A methionine, the middle one of three clustered on a helix, sat at the heart of the site on this target, a PadR N-terminal domain-containing transcription regulator from the Terrabacteria group. Charged and polar residues flanked that greasy stretch, and a loop lay alongside. The binder was a 117-residue nanobody, numbered here sequentially rather than by an antibody scheme.

Target sequence: MITIEFAILGLLSMRPMTGYDIKKMMTGSHVLYWSGNNNQVYTSLAKLHQKEWVTQEIELPPSGPSRKLYRISALGLEELKKTLLSQPEPPQLIHPFLVQLAWADQLDDDEMDALLAKYEDEMRIQAAMLQMMAQQNNIAPSGKMRDSYINPALARTPREAVLWNKIQENWIAFYQNELKWIRDLRSALKHTEEGKKE

Starting nanobody: QVQLVESGGGLVQPGGSLRLSCAASRSISRHYVAGWYRQAPGKERESVASHFLKDFTLYADSVKGRFTISRDNAKNTVYLQMNSLKPEDTAVYYCTTKDLLTLEQSWGQGTQVTVSS

A model of the two together, with the target as the first chain:
Amino acid sequence: MITIEFAILGLLSMRPMTGYDIKKMMTGSHVLYWSGNNNQVYTSLAKLHQKEWVTQEIELPPSGPSRKLYRISALGLEELKKTLLSQPEPPQLIHPFLVQLAWADQLDDDEMDALLAKYEDEMRIQAAMLQMMAQQNNIAPSGKMRDSYINPALARTPREAVLWNKIQENWIAFYQNELKWIRDLRSALKHTEEGKKE
Amino acid sequence: QVQLVESGGGLVQPGGSLRLSCAASRSISRHYVAGWYRQAPGKERESVASHFLKDFTLYADSVKGRFTISRDNAKNTVYLQMNSLKPEDTAVYYCTTKDLLTLEQSWGQGTQVTVSS
Repeated sequence: MITIEFAILGLLSMRPMTGYDIKKMMTGSHVLYWSGNNNQVYTSLAKLHQKEWVTQEIELPPSGPSRKLYRISALGLEELKKTLLSQPEPPQLIHPFLVQLAWADQLDDDEMDALLAKYEDEMRIQAAMLQMMAQQNNIAPSGKMRDSYINPALARTPREAVLWNKIQENWIAFYQNELKWIRDLRSALKHTEEGKKE
Repeated sequence: QVQLVESGGGLVQPGGSLRLSCAASRSISRHYVAGWYRQAPGKERESVASHFLKDFTLYADSVKGRFTISRDNAKNTVYLQMNSLKPEDTAVYYCTTKDLLTLEQSWGQGTQVTVSS
């Protein structure tokens, strides 16, 4: 039930934005609160405008083409709150590696080790990236600057900062747990290989 | 170990522009974070800009809107475009990379940027 339209309404509740700004913010904030596909940002903005949940105005910059500036409407704010009050859904996990692993017994030992090493590397990269981003959250917000990334240092209230920090901590813990799990799996399979050669 | 060589520093008047380049000795495209730091005399080294995976970028508040970090993977080069320069931007600018797999960090030797009338 949480859709790309809801994520866009959340961003627009912060300030008016162009479609480019929204796409950029969603890309930069993917690991904090939106993990979905960004391909339909402009299509979704058209739907939101048709529903009158956002308004648009033409922005005429000093140079370059005109562009649409979107603003959340009173109806959009009402719909945002209605969705926030809805029953929380359990996470819908799409874990492609588990599908690969389920059918991986046809691989030889070297192929299996290579597959598992690739997943471990990816989880190390994701965990390290999130930890570095958390350490870089010392960039103070400016009232005159456009944000290209949502992070807890740019939160509007102390409570929002807590929420955003806890979301980030949850993602870091997820990748760290995946690292522990894949390492345990690799160890378990190595023990099985040693038993076969005995 | 990545070796990093900066270039493009120099003397410029306030309001001017400079483009710093950082050439890497090997590919830095897959799992590297690239960045620029600066150190003014008597001050601590501070982060200026970082270029993360998937073209995610972060900037110090003091340079946001004026500086742009970019990466050319074909040339293994990281750039810092500095516009609307101010005397406060005077510092030695260092290029850095961090390998997210090994956590190893590499630094260049720095290039001087001086903004003075």

Every structure and every effect on binding described here was computed, not measured.

In the starting model, the nanobody's CDR3 laid L100 and L101 along the target helix between D121 and M129. Binder H31 met target I125, V33 and K98 met M132, and F52 and L53 covered M129. Farther along, binder F56 and L58 reached target Y149, and framework K64 formed a salt bridge with target D147.

## Design 1: CDR2 and the CDR3 leucines

With F56→S + L100→M + L101→Y, binding was predicted to be compromised. In the parent sequence, F56 lay against target G28, M133 and Y149, and the leucines shared target I125. The variant could not be placed reliably, so lost hydrophobic packing was only a plausible explanation. The starting sequence stayed as parent.

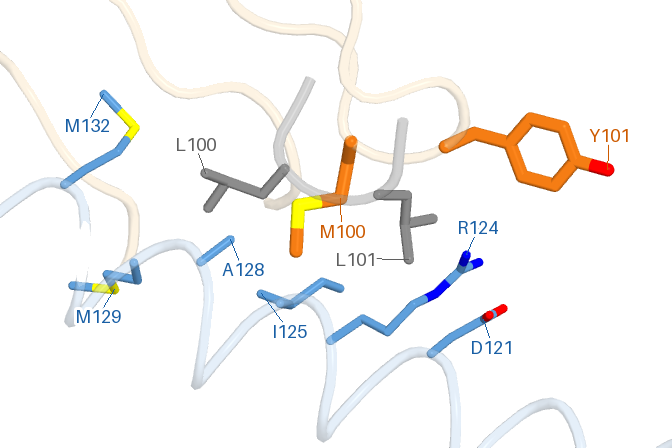
L100→M + L101→Y overlaid on the parent's pose, with old side chains gray, new ones orange and target residues, including D121, I125 and M129, blue. Dashes in these pictures mark polar contacts in a single prediction; the description keeps to bonds found in a majority of the models.

## Design 2: positions 31 and 50

With H31→Y + S50→D, the nanobody's modelled hold on the target was about the same. H31 in CDR1 had rested on target I125, whereas S50 in CDR2 had no consistent partner. No dependable pose showed what the new side chains did, and neither was kept.

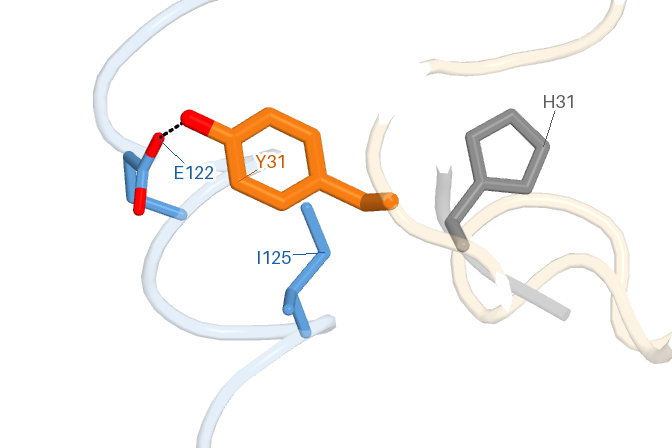
H31→Y beside target E122 and I125.

## Design 3: arginine in CDR3

The L101→R + L103→V variant looked, by computation, like a worse binder than the parent sequence. L101 had packed against target D121, R124 and I125, while L103 only grazed A128. An arginine might pair with D121, but it would also bring positive charge near R124. The model was too uncertain to test either idea, and both mutations were dropped.

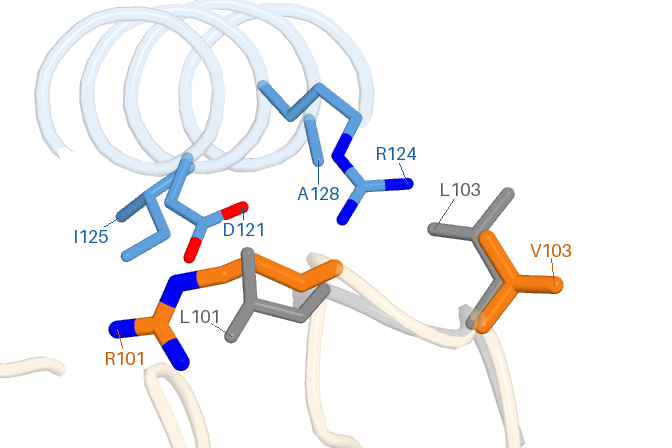
L101→R + L103→V overlaid on the parent's pose, with target D121, R124, I125 and A128.

## Design 4: the CDR2 leucines

For L53→P + L58→M, the prediction was better binding. Proline kept the contact that L53 had made with target M129. Methionine only brushed target Q136, where L58 had packed on both Q136 and Y149. The nanobody also shifted, and its unchanged S50 gained a hydrogen bond to Q136. The benefit may therefore have come from reseating CDR2, though neither mutation could be credited alone. Both entered the parent sequence.

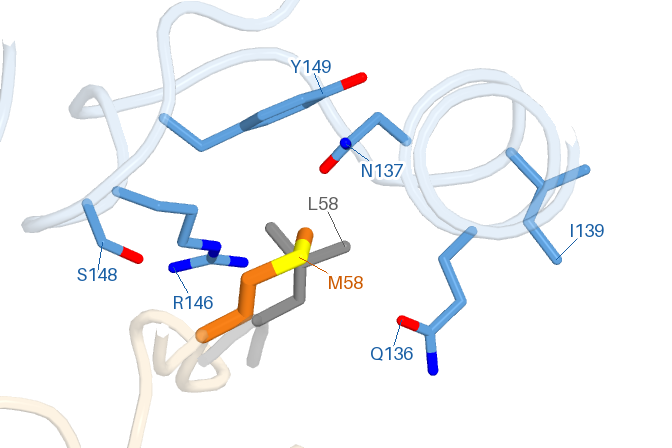
L58→M among target residues including Q136, S148 and Y149.

## Design 5: smaller side chains at 52 and 100

Set against the new parent sequence, F52→L + L100→V came out worse in predicted binding. The F52 ring had spanned target M129, M132 and M133, and L100 had covered I125, A128 and M129. Flexible methionines mould well around an aromatic ring, and smaller side chains might have left them underpacked, although there was no trustworthy pose to show it. The parent was retained.

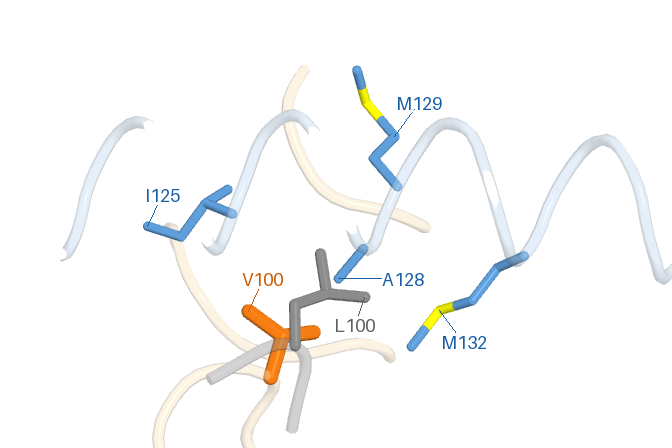
L100→V facing target I125, A128, M129 and M132.

## Design 6: isoleucines in CDR3

Making L100→I + L101→I was predicted to compromise binding severely, and the pair was discarded. The parent's leucines lay along the target helix, with the L101 backbone hydrogen-bonded to target R124. Isoleucine matches leucine in size and greasiness but branches next to the backbone. This suggested that shape mattered here beyond hydrophobicity, although the variant's placement remained unresolved.

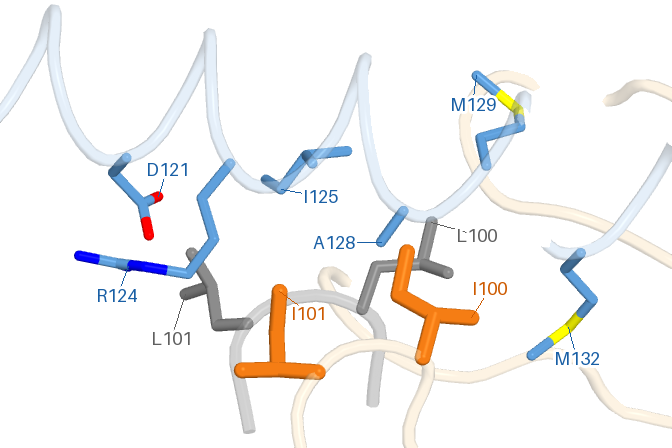
L100→I + L101→I along the target helix, including R124, I125, A128 and M129.

## Design 7: opposite the methionines

With V33→Y + S50→L + F52→I, the computed hold loosened greatly. Binder V33 had touched target M132, S50 had hydrogen-bonded to Q136, and F52 had covered the methionine cluster. Leucine cannot make serine's side-chain bond, isoleucine has no ring, and tyrosine might crowd a space suited to valine. Without a credible pose, these possibilities could not be separated. None of the mutations was kept.

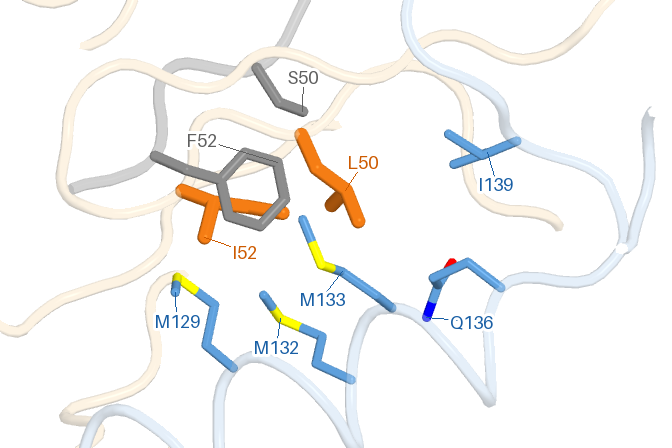
F52→I + S50→L near target M129, M132, M133 and Q136.

## Design 8: positions 59 and 101

The Y59→I + L101→V variant looked like a weaker binder than the parent sequence in the calculation, and was set aside. Y59 in CDR2 had no persistent target contact at this stage, whereas L101 engaged target D121, R124 and I125. A shorter, β-branched valine may have fitted that surface poorly, but the binding geometry was uncertain and position 59 could also have contributed.

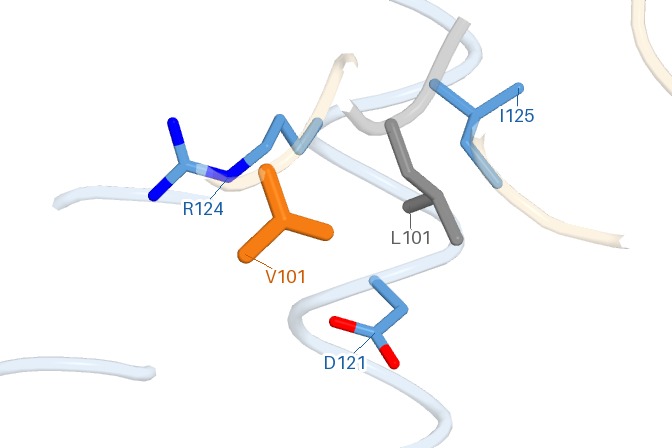
L101→V opposite target D121, R124 and I125.

## Design 9: two basic residues

The upshot of R30→Y + K98→V was stronger predicted binding. R30 in CDR1 had found no stable partner, but tyrosine hydrogen-bonded to target E122 and packed on I125, a natural use of a hydroxyl-tipped ring at the edge of a hydrophobic patch. In CDR3, valine preserved the lysine's contact with target M132 without bringing a charge to that nonpolar surface. Either change could have helped, and both were carried forward.

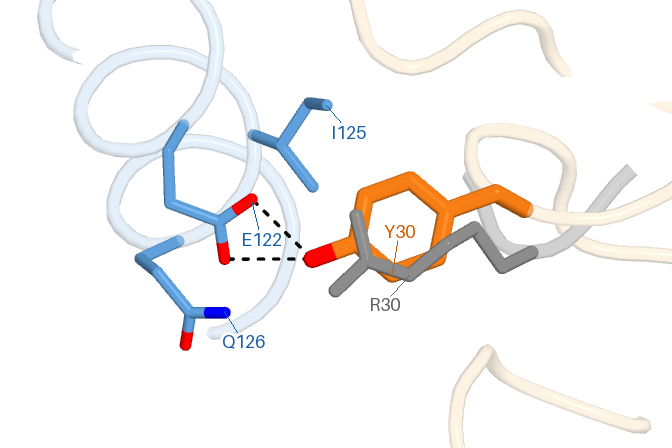
R30→Y beside target E122, I125 and Q126.

## Design 10: positions 56 and 103

Compared with that parent sequence, F56→I + L103→E was computed to bind better. F56 had contacted target G28, M133, S148 and Y149, whereas isoleucine packed only on M133. Glutamate at 103 gave up the leucine's glancing contact with target A128, perhaps leaving a polar group where solvent could reach it. The contacts did not explain the gain. Both mutations joined the parent sequence.

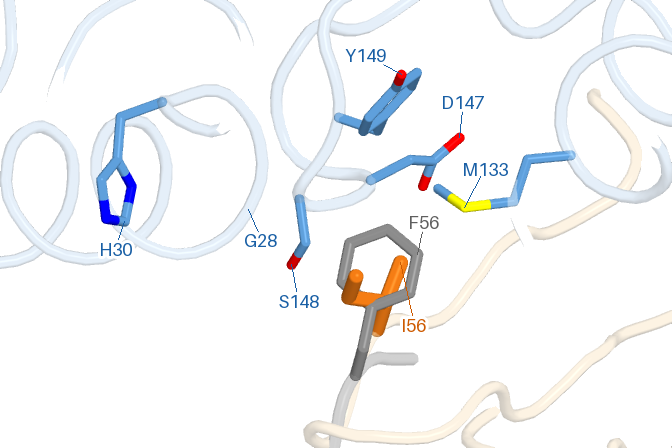
F56→I among target residues including G28, M133, S148 and Y149.

## Design 11: positions 31 and 50 in a new background

Introducing H31→Y + S50→D was now expected to impair binding. Tyrosine packed on target I125 as histidine had, but aspartate scarcely reached Q136, to which serine had been hydrogen-bonded. The same pair had been neutral in design 2, before that bond existed, so S50 had plausibly become more costly to replace. The parent stood.

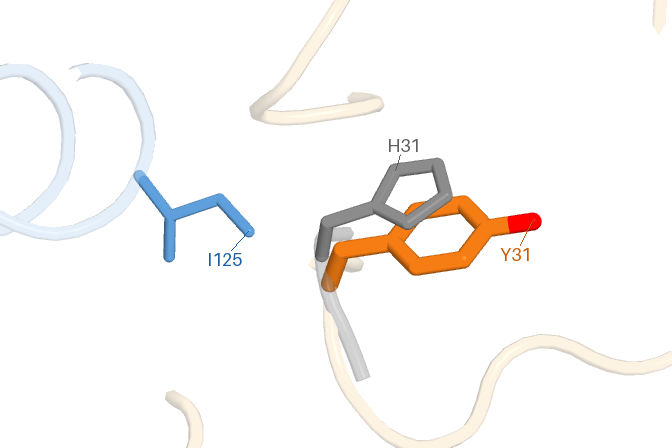
H31→Y against target I125.

## Design 12: positions 31 and 105

With H31→Y + Q105→R, the predicted grip slackened. Position 31 again kept its contact with target I125, and arginine in CDR3 just skimmed target M132, where glutamine had made no regular contact. The pose moved, however, and binder Y30 lost its packing on I125. That rearrangement may have been the cost, and neither mutation was adopted.

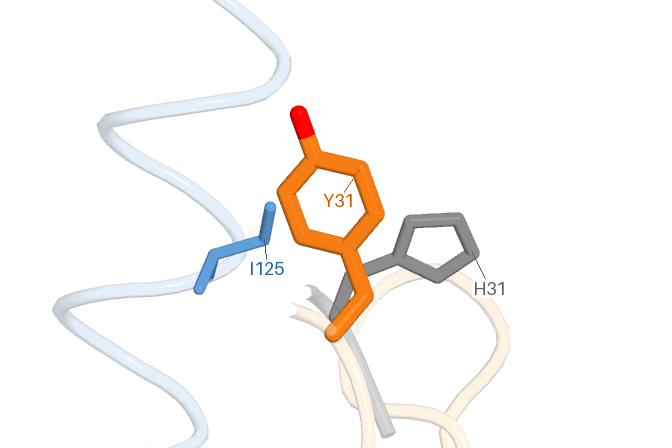
H31→Y with neighbouring target I125.

## Design 13: larger side chains at 53 and 101

The P53→R + L101→F variant looked like a far poorer binder than the parent sequence in the modelling. P53 had rested on target M129, and L101 had packed on D121 and I125 while its backbone bonded to R124. A long, charged side chain beside methionine could have been disruptive, as could a rigid ring in the leucine's place. No convincing arrangement emerged, and the parent was unchanged.

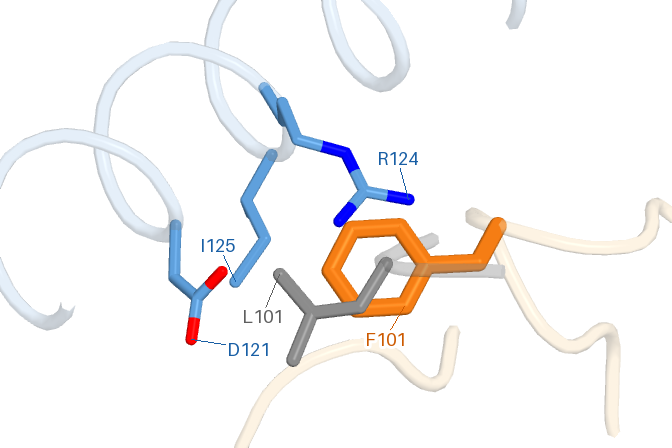
L101→F near target D121, R124 and I125.

## Design 14: along CDR1

For I28→L + S29→P + H31→Y, the computed verdict was better binding. Positions 28 and 29 made no sustained target contact before or after, and position 31 stayed on target I125. Elsewhere, binder L101 regained packing on target R124, while Y30 lost it on I125. Proline may have helped organize the loop, but the contacts offered no clear explanation, and H31→Y had already appeared in neutral and worse designs. All three mutations passed into the parent sequence.

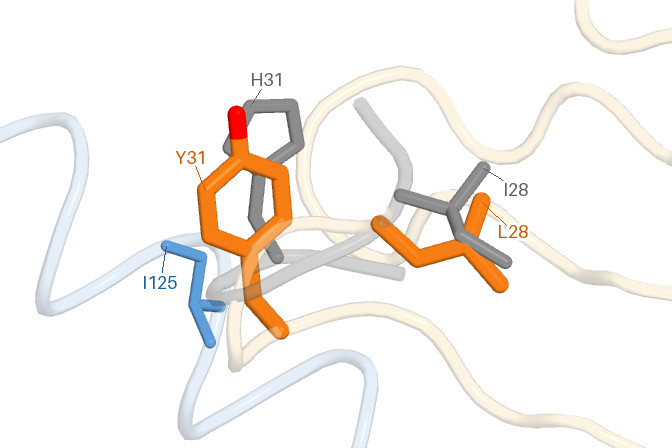
H31→Y + I28→L shown with target I125.

## Design 15: tryptophan and glutamate

Relative to the updated parent sequence, F52→W + L101→E was far worse in predicted binding and was rejected. Tryptophan kept the phenylalanine's methionine contacts and extended to target I139 and A140. Glutamate still touched target I125, but lost the leucine's packing and backbone bond with R124 and sat close to the like-charged D121.

The nanobody moved, bringing its Y37 into a hydrogen bond with the target N138 backbone, S47 onto P141 and L100 onto M132. Meanwhile, binder V33 left M132 and S50 lost its bond to Q136. Charge repulsion and the lost interactions plausibly outweighed the new contacts.

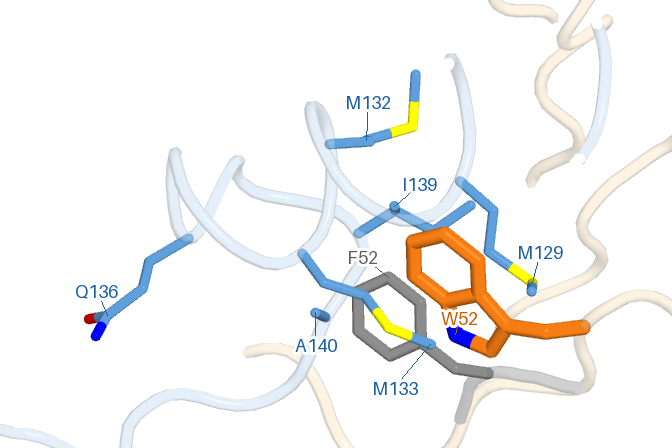
F52→W amid target M129, M132, M133, Q136, I139 and A140.

## Design 16: polar residues in CDR2

The pair K54→H + I56→Q was expected to weaken binding sharply. Histidine exchanged the lysine's marginal contact with target T27 for equally faint ones with E122 and Q126. I56 by now rested on target G28, and glutamine touched both G28 and M133. Binder Y30 recovered its packing on target I125, but L100 lost its own. That loss, or an amide against a nonpolar surface, may have been responsible. The parent was kept.

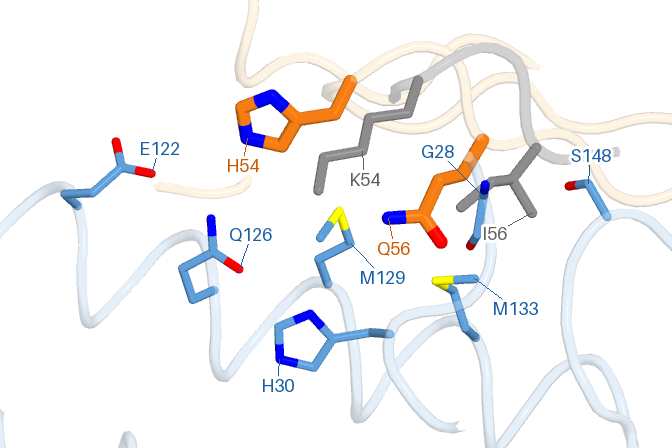
I56→Q + K54→H with target residues including G28, E122, Q126 and M133.

## Design 17: positions 59 and 100

With Y59→H + L100→Y, the modelled hold became much looser, and the mutations went no further. The parent's Y59 now made a backbone hydrogen bond to target D147, which histidine could in principle preserve. L100 fitted among target I125, A128 and M129, where tyrosine might be too bulky. That remained conjecture, since the variant had no well-defined placement.

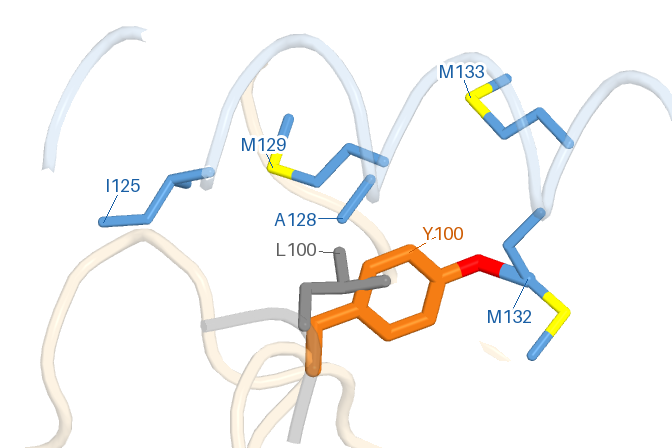
L100→Y facing target I125, A128, M129, M132 and M133.

## Design 18: starting residues at 30 and 56

The Y30→R + I56→F variant looked, in prediction, like a much worse binder than the parent sequence. Arginine lost the tyrosine's hydrogen bond to target E122 and found no lasting substitute. Phenylalanine traded the isoleucine's contact with target G28 for M133, S148 and Y149. The result agreed with designs 9 and 10, although it could not apportion the loss between the two reversions. Neither was kept.

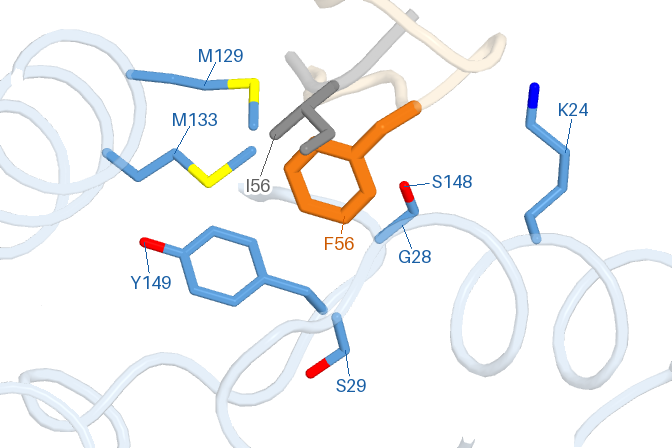
I56→F among target residues including G28, M133, S148 and Y149.

## The resulting nanobody

The best overall was design 14, predicted to bind far better than the start, with moderate confidence in its modelled interface. It carried I28→L + S29→P + R30→Y + H31→Y + L53→P + F56→I + L58→M + K98→V + L103→E.

Final sequence: QVQLVESGGGLVQPGGSLRLSCAASRSLPYYYVAGWYRQAPGKERESVASHFPKDITMYADSVKGRFTISRDNAKNTVYLQMNSLKPEDTAVYYCTTVDLLTEEQSWGQGTQVTVSS

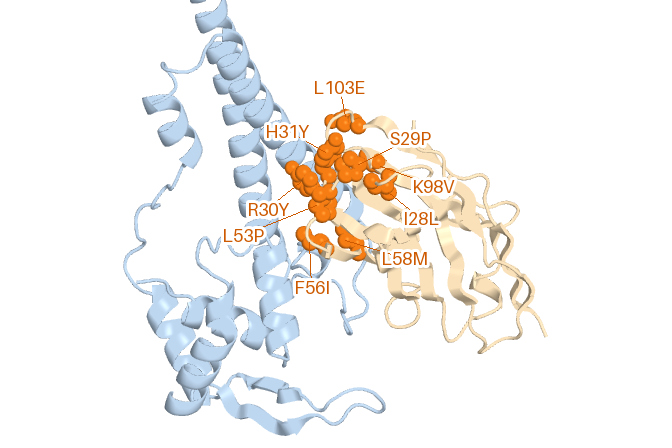
The whole final complex, with the target pale blue, the binder pale orange and side chains that differ from the start as orange spheres.

## What the target wanted

The predictions favored closely fitted hydrophobic side chains along the target helix. Binder F52 covered the methionine cluster, P53 met M129, V33 and V98 met M132, and Y31 lay on I125. Leucines at 100 and 101 covered the stretch from target D121 to M129. Every design that replaced F52, L100 or L101 fared worse, although none of those changes was tested alone.

Around that core, the models favored neutral hydrogen-bonding side chains, with binder Y30 reaching target E122 and S50 reaching Q136. Binder I56 packed on target G28. The target loop was held by backbone bonds from binder T57 to S148 and Y59 to D147, by M58 against Y149 and D61 against S142, and by the K64 salt bridge to D147.

With the same caution about combined mutations, the predictions argued against β-branched or aromatic residues at 100 and 101, charge at 53 or 101, polar residues at 56, and giving up the hydrogen bonds at 30 and 50. They favored side chains that matched the local shape and polarity, and a larger residue that touched more of the target was no guarantee of better predicted binding.